Side-chain replacements in a minibinder against a Saccharomycetales putative peptidase domain-containing protein

Target sequence: MRTSTFTAILSVLTSGVFASPISFQPLEVKATNVSTAVSIEGITDSYLETWDDFTYPSIENCNATQVKMINKYYQDLLEVASVARAHLISEGVDEAFEHWFGENGNPLTVLGVIDNIVQGDKSGVLYRCDDIEGTCASHPTTYPGYHRVNASQETVLCDLFFTSKKPLEDMCVIGNITTVKPKKFAGIDLFHRFLHIESISKGFVAEYVEDMDQLVDYAEHNSSYAVINTDNILYYIAESYALELTPGGCLGDYPGN

Starting binder sequence: MWTKEEAEKKKKYQLKILAQRIKSLQKNFGKASEDMKDVFQDKYDYVVDTYQKRLEEIEKILQ

Predicted complex (target, then binder):
Amino acid sequence: MRTSTFTAILSVLTSGVFASPISFQPLEVKATNVSTAVSIEGITDSYLETWDDFTYPSIENCNATQVKMINKYYQDLLEVASVARAHLISEGVDEAFEHWFGENGNPLTVLGVIDNIVQGDKSGVLYRCDDIEGTCASHPTTYPGYHRVNASQETVLCDLFFTSKKPLEDMCVIGNITTVKPKKFAGIDLFHRFLHIESISKGFVAEYVEDMDQLVDYAEHNSSYAVINTDNILYYIAESYALELTPGGCLGDYPGN
Amino acid sequence: MWTKEEAEKKKKYQLKILAQRIKSLQKNFGKASEDMKDVFQDKYDYVVDTYQKRLEEIEKILQ
């Protein structure tokens, strides 16, 4: 048996209602092309599984480099969403939640938004790199991408997306969340773009406000809108992710209470 | 540095997230064309290294 320092961990978790403290064994990492996960195969029992499969959009009219970048950054989307989901389930309405949604925000609404983003039906959902409507060309320094009016499941990714957005690894490195802003990270920007796709957002989520003072006002005075406002959601997933990266996270100066 | 209480909570869901991410990345690596395999391998290596370091820190706090 073997392969399983994790089997001991699972035994403790199943009996751990009030058992003695357990010794945790580090996961073993072996560097090979494909078979580097032998020591962690025991982690995947039903007890620790959350989602069976993630869903993916189609990618069309992108060059090979762009396709690689989109795939890399989509993995960042899945990482930040997965971590934020786990944080929300574990911590509930904590300080990070209150910053962006208030005490009275419904955490199940936020959980549902995250689940729809990573597992929602993406039949017909498309990322494309060709500027079919000319909007990238019209806004070359301000639009990393756009949603198409007459093709509501399509997102165009502009050259600015590929040249200006950062990998998730740069979070807490290139500055605090309130100064760098969540959409600077490509994976969070891709998350944001799904919020504009009605078949994924279920018609509830919109960009009602985007100024920081307005986001904070929503959290303090209008929690029902805060949980369905795009930028409040983006700040929450960034802050909760950063709190899981390092003690205290890297929020920076929060202008609210 | 996390407190013991924080470390207990993090142990439970860091393992869950790691398992989910590894399962997904292994599946994507298996499906990927040869020219795309490095994208998934690089992300896999990053995820494993990052979570391994966190879980080691968690273990030290809980001892």
């Amino acid at each position: 048996m073997r392969t399983s320092t994790f089997t001991a961990i699972l035994s403790v978790l199943t009996s751990g209602v009030f058992a003695s403290p357990i010794s945790f064994q580090p996961l073993e990492v072996k560097a090979t092309n494909v078979s580097t996960a032998v020591s962690i195969e025991g982690i995947t029992d039903s007890y620790l599984e959350t989602w069976d499969d993630f869903t993916y959009p189609s990618i069309e009219n992108c060059n090979a480099t762009q396709v690689k970048m989109i795939n890399k950054y989509y993995q960042d989307l899945l990482e930040v969403a997965s971590v934020a989901r786990a944080h929300l389930i574990s911590e509930g309405v904590d300080e990070a939640f209150e910053h962006w949604f208030g005490e009275n925000g419904n955490p199940l609404t936020v959980l549902g938004v995250i689940d729809n983003i990573v597992q929602g039906d993406k039949s017909g959902v498309l990322y494309r790199c060709d500027d079919i409507e000319g909007t990238c060309a019209s806004h070359p320094t301000t639009y990393p991408g756009y949603h198409r009016v007459n093709a509501s499941q399509e997102t165009v990714l502009c050259d600015l997306f590929f040249t200006s957005k950062k990998p998730l690894e740069d979070m807490c490195v290139i500055g605090n969340i309130t100064t760098v802003k969540p959409k600077k990270f490509a994976g969070i920007d891709l998350f944001h773009r799904f919020l504009h796709i009605e078949s994924i957002s279920k018609g509830f989520v919109a960009e009602y406000v985007e100024d920081m003072d307005q986001l904070v006002d929503y959290a303090e005075h209008n929690s029902s809108y805060a949980v369905i406002n795009t930028d409040n959601i983006l700040y929450y997933i960034a802050e909760s992710y950063a709190l899981e990266l390092t003690p205290g996270g890297c929020l920076g100066d929060y202008p609210g209470n | 540095m996390w407190t013991k209480e924080e470390a207990e909570k993090k142990k439970k869901y860091q393992l869950k997230i790691l398992a989910q991410r590894i399962k997904s990345l292994q599946k994507n690596f298996g499906k990927a064309s040869e020219d795309m395999k490095d994208v998934f391998q690089d992300k896999y290596d990053y995820v494993v290294d990052t979570y391994q370091k966190r879980l080691e820190e968690i273990e030290k706090i809980l001892q």

The site on this putative peptidase domain-containing protein is largely helical. The first helix of the 63-residue binder lies against nonpolar target residues L48, W51, F54, V83 and A86, with the target's acidic E79, E91 and E244 nearby. The second helix follows the target from V67 to E79 and reaches its E169 and L245. All structures and binding outcomes here are computed predictions, and none comes from an assay. Each mutant is made from the working design, the best so far, which is initially the starting binder.

Introducing F29M/F40S/Y44T is predicted to lower binding sharply, and the mutant cannot be placed on the target with confidence. Of these binder residues, only F40 on the second helix has a steady contact beforehand, with target Q75. Removing three aromatic rings may cost both that packing and the binder's internal support, but no single replacement can be blamed.

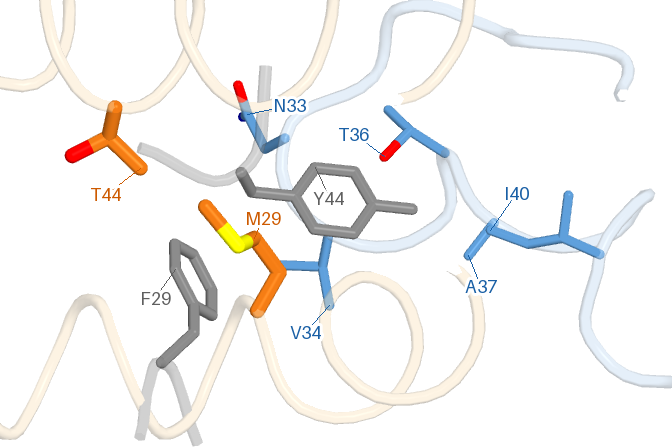
Y44T and F29M laid onto the earlier pose near target V34 and I40, with old side chains gray, new ones orange and target residues blue. Dashes in these pictures mark polar contacts in a single prediction; the discussion ignores those that don't recur across predictions.

The Q52E mutant is predicted to bind about as strongly as the working design. On the second helix, Q52 has no lasting partner, whereas the glutamate rests against target L10 in a shifted pose. This brings no evident benefit, and Q52 stays.

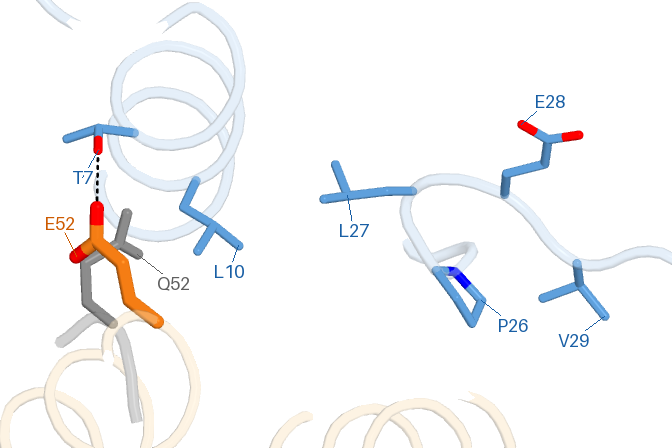
Q52E with target T7, L10 and L27.

With Y13V/K16V/M36L, the working design is expected to be outperformed by a wide margin. On the first helix, V13 keeps the tyrosine's packing against target A86 and E244 but gives up the contact with S90 and the hydrogen bond to E244. V16 meets target L48 as the lysine did, and L36 on the second helix retains target V67 and K68 while losing N71. As the pose shifts, binder Q14 and R54 gain hydrogen bonds to the backbone of target E244 and L245, respectively. Compact nonpolar side chains may let the helices seat better, although their separate contributions are unknown. All three enter the working design.

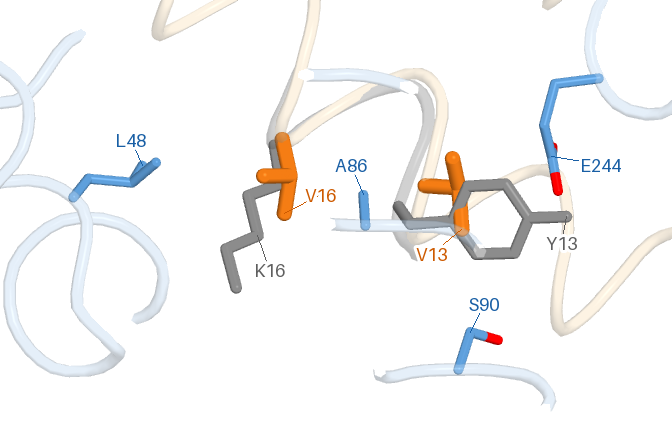
Y13V and K16V with target L48, A86, S90 and E244, the old binder laid onto the new pose.

Against this working design, R54H is predicted to leave binding essentially unchanged. Histidine, late in the second helix, reproduces the arginine's packing and backbone hydrogen bond at target L245, suggesting that this contact needs no full positive charge. R54 is retained.

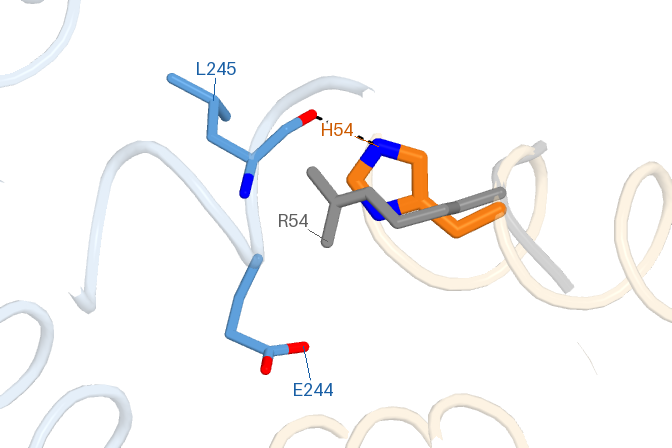
R54H with target E244 and L245, the old binder laid onto the new pose.

K9E is modelled as binding more loosely than the working design and is dropped. The first-helix lysine forms a salt bridge with target E91, while the glutamate hydrogen bonds to target S90 instead. Placing a negative charge near that acidic partner is a plausible cause.

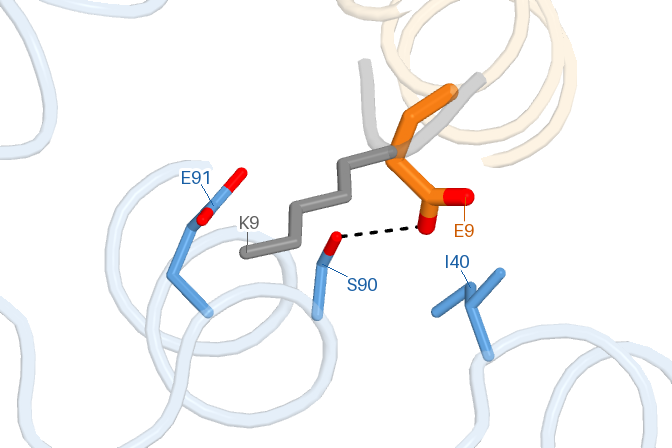
K9E with target I40, S90 and E91.

If A19Y is made, predicted binding is much poorer. A19 on the first helix makes no consistent target contact, and the mutant yields no reliable pose to explain the loss. A rigid, bulky ring may not fit here, so the alanine remains.

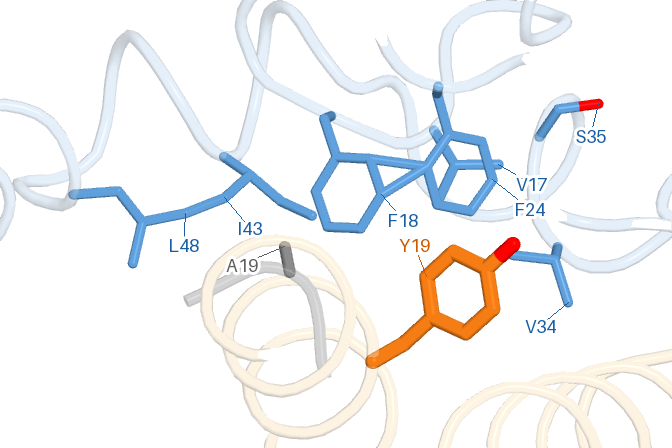
A19Y laid onto the earlier pose near target S35, I43 and L48.

Introducing Y51P is expected to weaken binding greatly. Y51 hydrogen bonds to target E79, whereas the mutant has no dependable placement. Proline removes the hydroxyl and lacks the backbone amide hydrogen that a helix relies on, so it probably also distorts the second helix. Y51 is kept.

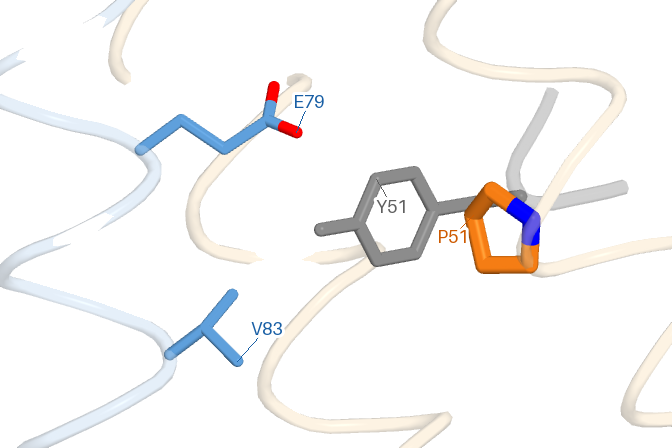
Y51P with target E79 and V83.

The I22T mutant is computed to bind more strongly than the working design and takes its place. I22 on the first helix lies against target L27, while the threonine has no steady partner. The pose shifts and binder Q20 gains packing against target F54. A smaller, more polar side chain may let the helix settle more favorably, but the contacts do not establish why.

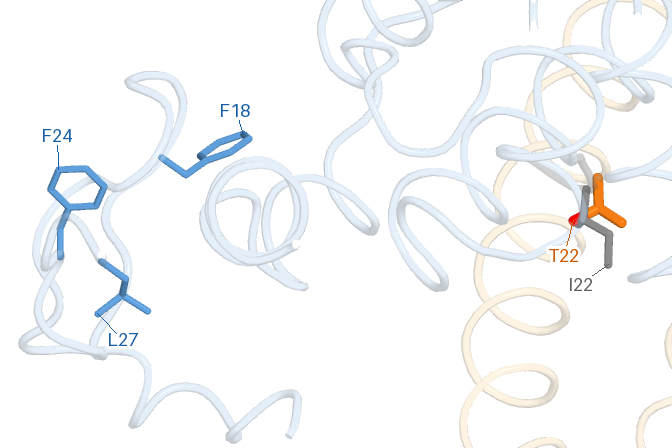
I22T with target F18, F24 and L27.

With K12D, the working design is predicted to be roughly matched. K12 on the first helix touches target L48 and forms a salt bridge with target D45, whereas the aspartate only grazes target I40. Binder Q20 and S24 also lose contact with target F54. The contacts do not explain why these losses cost so little, and K12 stays.

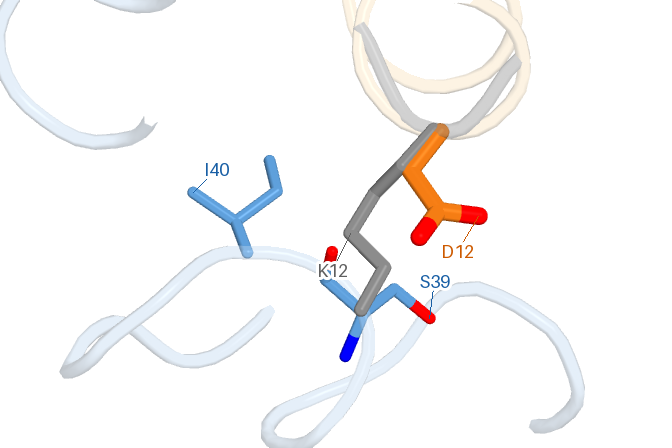
K12D with target S39 and I40, the old binder laid onto the new pose.

Against the working design, L25F leaves predicted binding about the same. The first-helix leucine rests on target Q75, a contact the phenylalanine does not hold. New packing of binder R21, N28 and L36 against target L78, Y56 and N71, respectively, may compensate. The replacement is not carried forward.

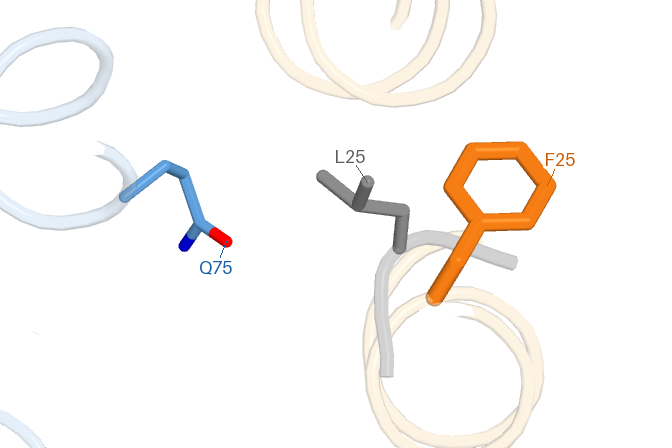
L25F with target Q75.

V13D is modelled as binding far more loosely than the working design and is discarded. The valine sits against target A86 and E244. Aspartate gains a hydrogen bond to target S90, but loses A86 and brings its negative charge close to that of E244. Repulsion and lost nonpolar packing probably outweigh the new bond.

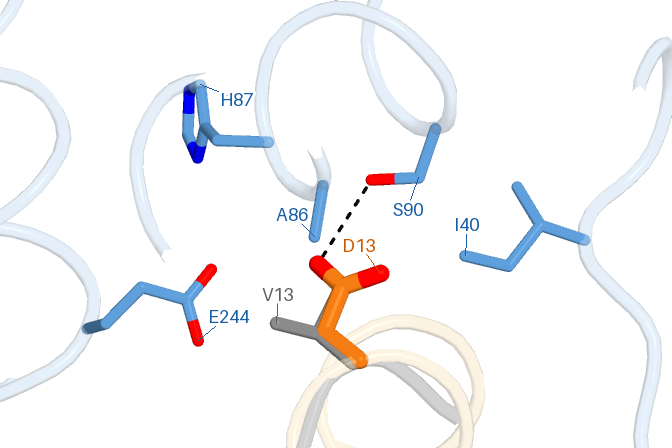
V13D with target A86, S90 and E244, the old binder laid onto the new pose.

If W2D/L25Y/Y46W is made, binding is expected to be much poorer. W2, in the binder's N-terminal loop, covers target T246 and P247, and the aspartate holds neither. Y25 and W46 preserve their predecessors' contacts with target Q75 and E169, while binder V13 and I17 lose target A86 and S82. Removal of the loop tryptophan is a plausible cause, though this mutant does not isolate it. None of the three is kept.

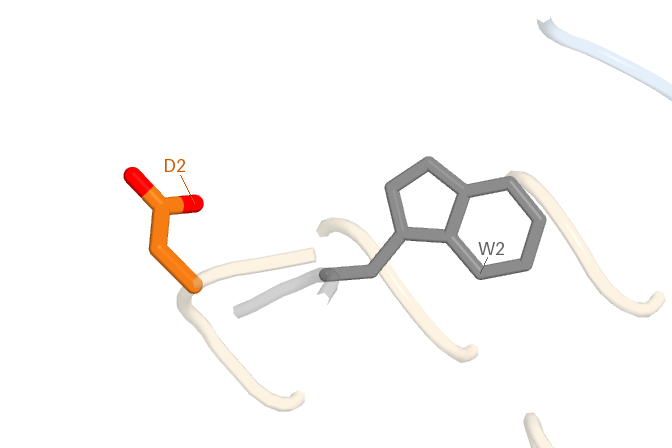
W2D, the old binder laid onto the new pose, with no target residue near enough to draw.

Introducing R21M is predicted to strengthen binding. In the working design, this first-helix arginine hydrogen bonds to the side chain and backbone of target Q75. Methionine instead nestles against target F54, L78 and E79, and binder K43 and Y51 gain packing against the same glutamate. A flexible nonpolar chain appears to suit the aromatic and aliphatic surface better than a charged group that is costly to bury. M21 joins the working design.

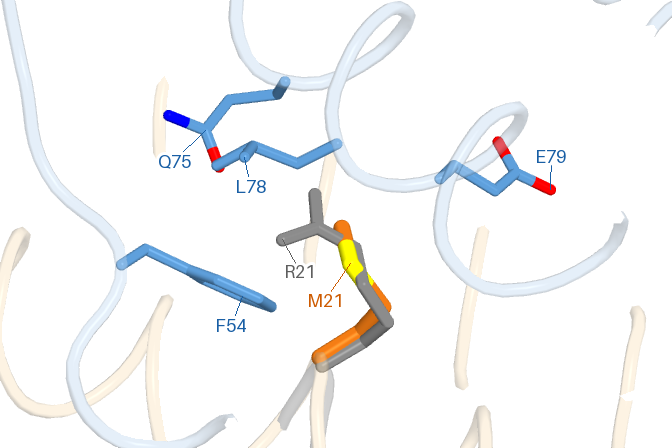
R21M with target F54, Q75, L78 and E79, the old binder laid onto the new pose.

The L18I mutant is computed to bind about as well as the working design. L18 on the first helix has no regular target partner, and isoleucine only brushes target I9 and L13. Binder K12 gains a salt bridge to target D45 while binder Q14 loses a hydrogen bond to target E244, changes that may cancel. L18 remains.

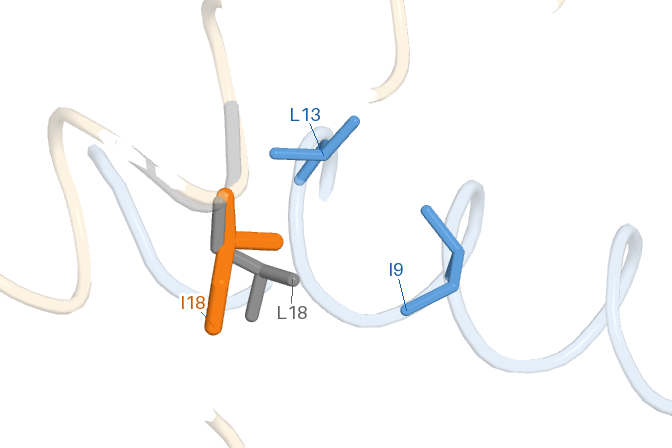
L18I with target I9 and L13, the old binder laid onto the new pose.

With K9Q/A19M/F29M, the working design is expected to be matched as a binder, so it stands. Q9 trades the salt bridge to target E91 for glancing contact with target S90 and E91. Binder position 19 exchanges a faint contact with target S35 for one with target E49, and position 29 still has no steady partner. Unless the replacements offset one another, a neutral residue at 9 and a flexible one at 19 seem easier to accommodate than glutamate and tyrosine were.

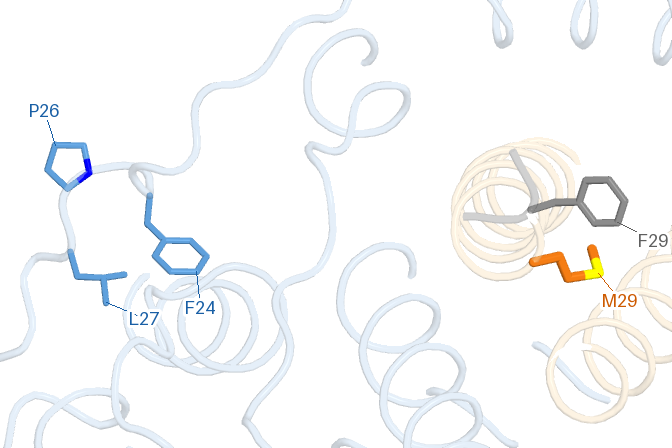
F29M with target F24, P26 and L27.

Against the working design, Q26E is predicted to make little difference to binding. Neither side chain at this first-helix position steadily engages the target, which may be why the added charge is tolerated. Q26 is retained.

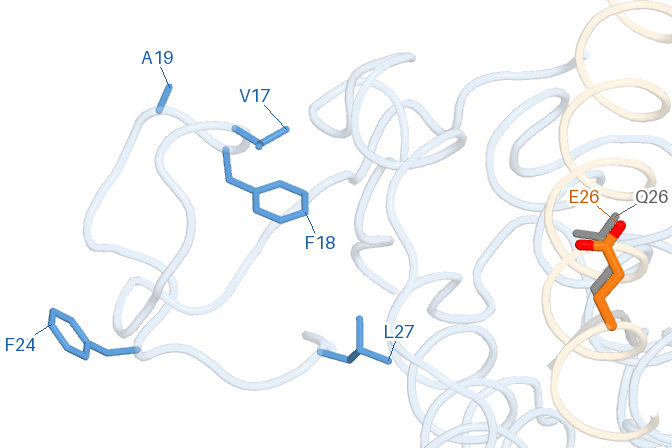
Q26E with target F18, F24 and L27.

The best design overall carries Y13V/K16V/R21M/I22T/M36L. It is predicted to bind far better than the starting binder, with a confidently modelled interface.

Final binder sequence: MWTKEEAEKKKKVQLVILAQMTKSLQKNFGKASEDLKDVFQDKYDYVVDTYQKRLEEIEKILQ

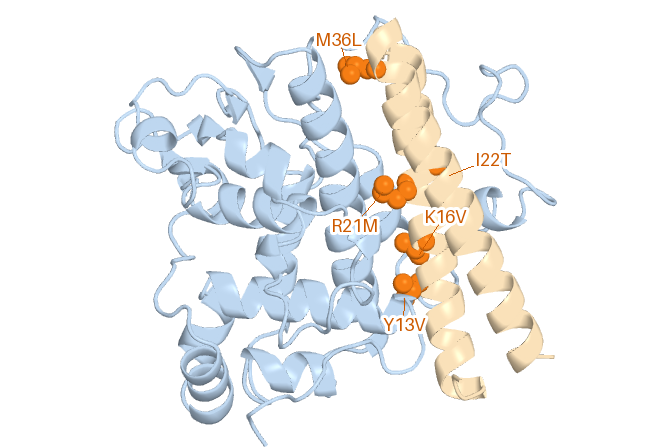
The final complex, with the target pale blue, the binder pale orange and side chains that differ from the start as orange spheres.

For this target, the predictions favor a first helix with a nonpolar face of modest bulk: V13 against target A86 and E244, V16 against target L48, I17 against target S82 and V83, and M21 against target F54 and L78. The valines, like L36, were gained only as a group. Just off the contact surface, threonine is preferred to isoleucine at 22. Along the second helix, nonpolar L36, V39 and F40 cover the target from V67 to Q75. Polar contacts surround this packing, though most are not tested singly: binder K9, K10 and K43 pair with target acids, binder D38 with target K68, and binder Q14, Y51 and R54 hydrogen bond to target E244, E79 and L245, respectively.

The predictions disfavor acidic side chains at binder positions 9 and 13, near target E91 and E244, as well as tyrosine at 19 and proline at 51. They also support keeping the aromatic W2 and F40, with less certainty, because each is removed only alongside other replacements.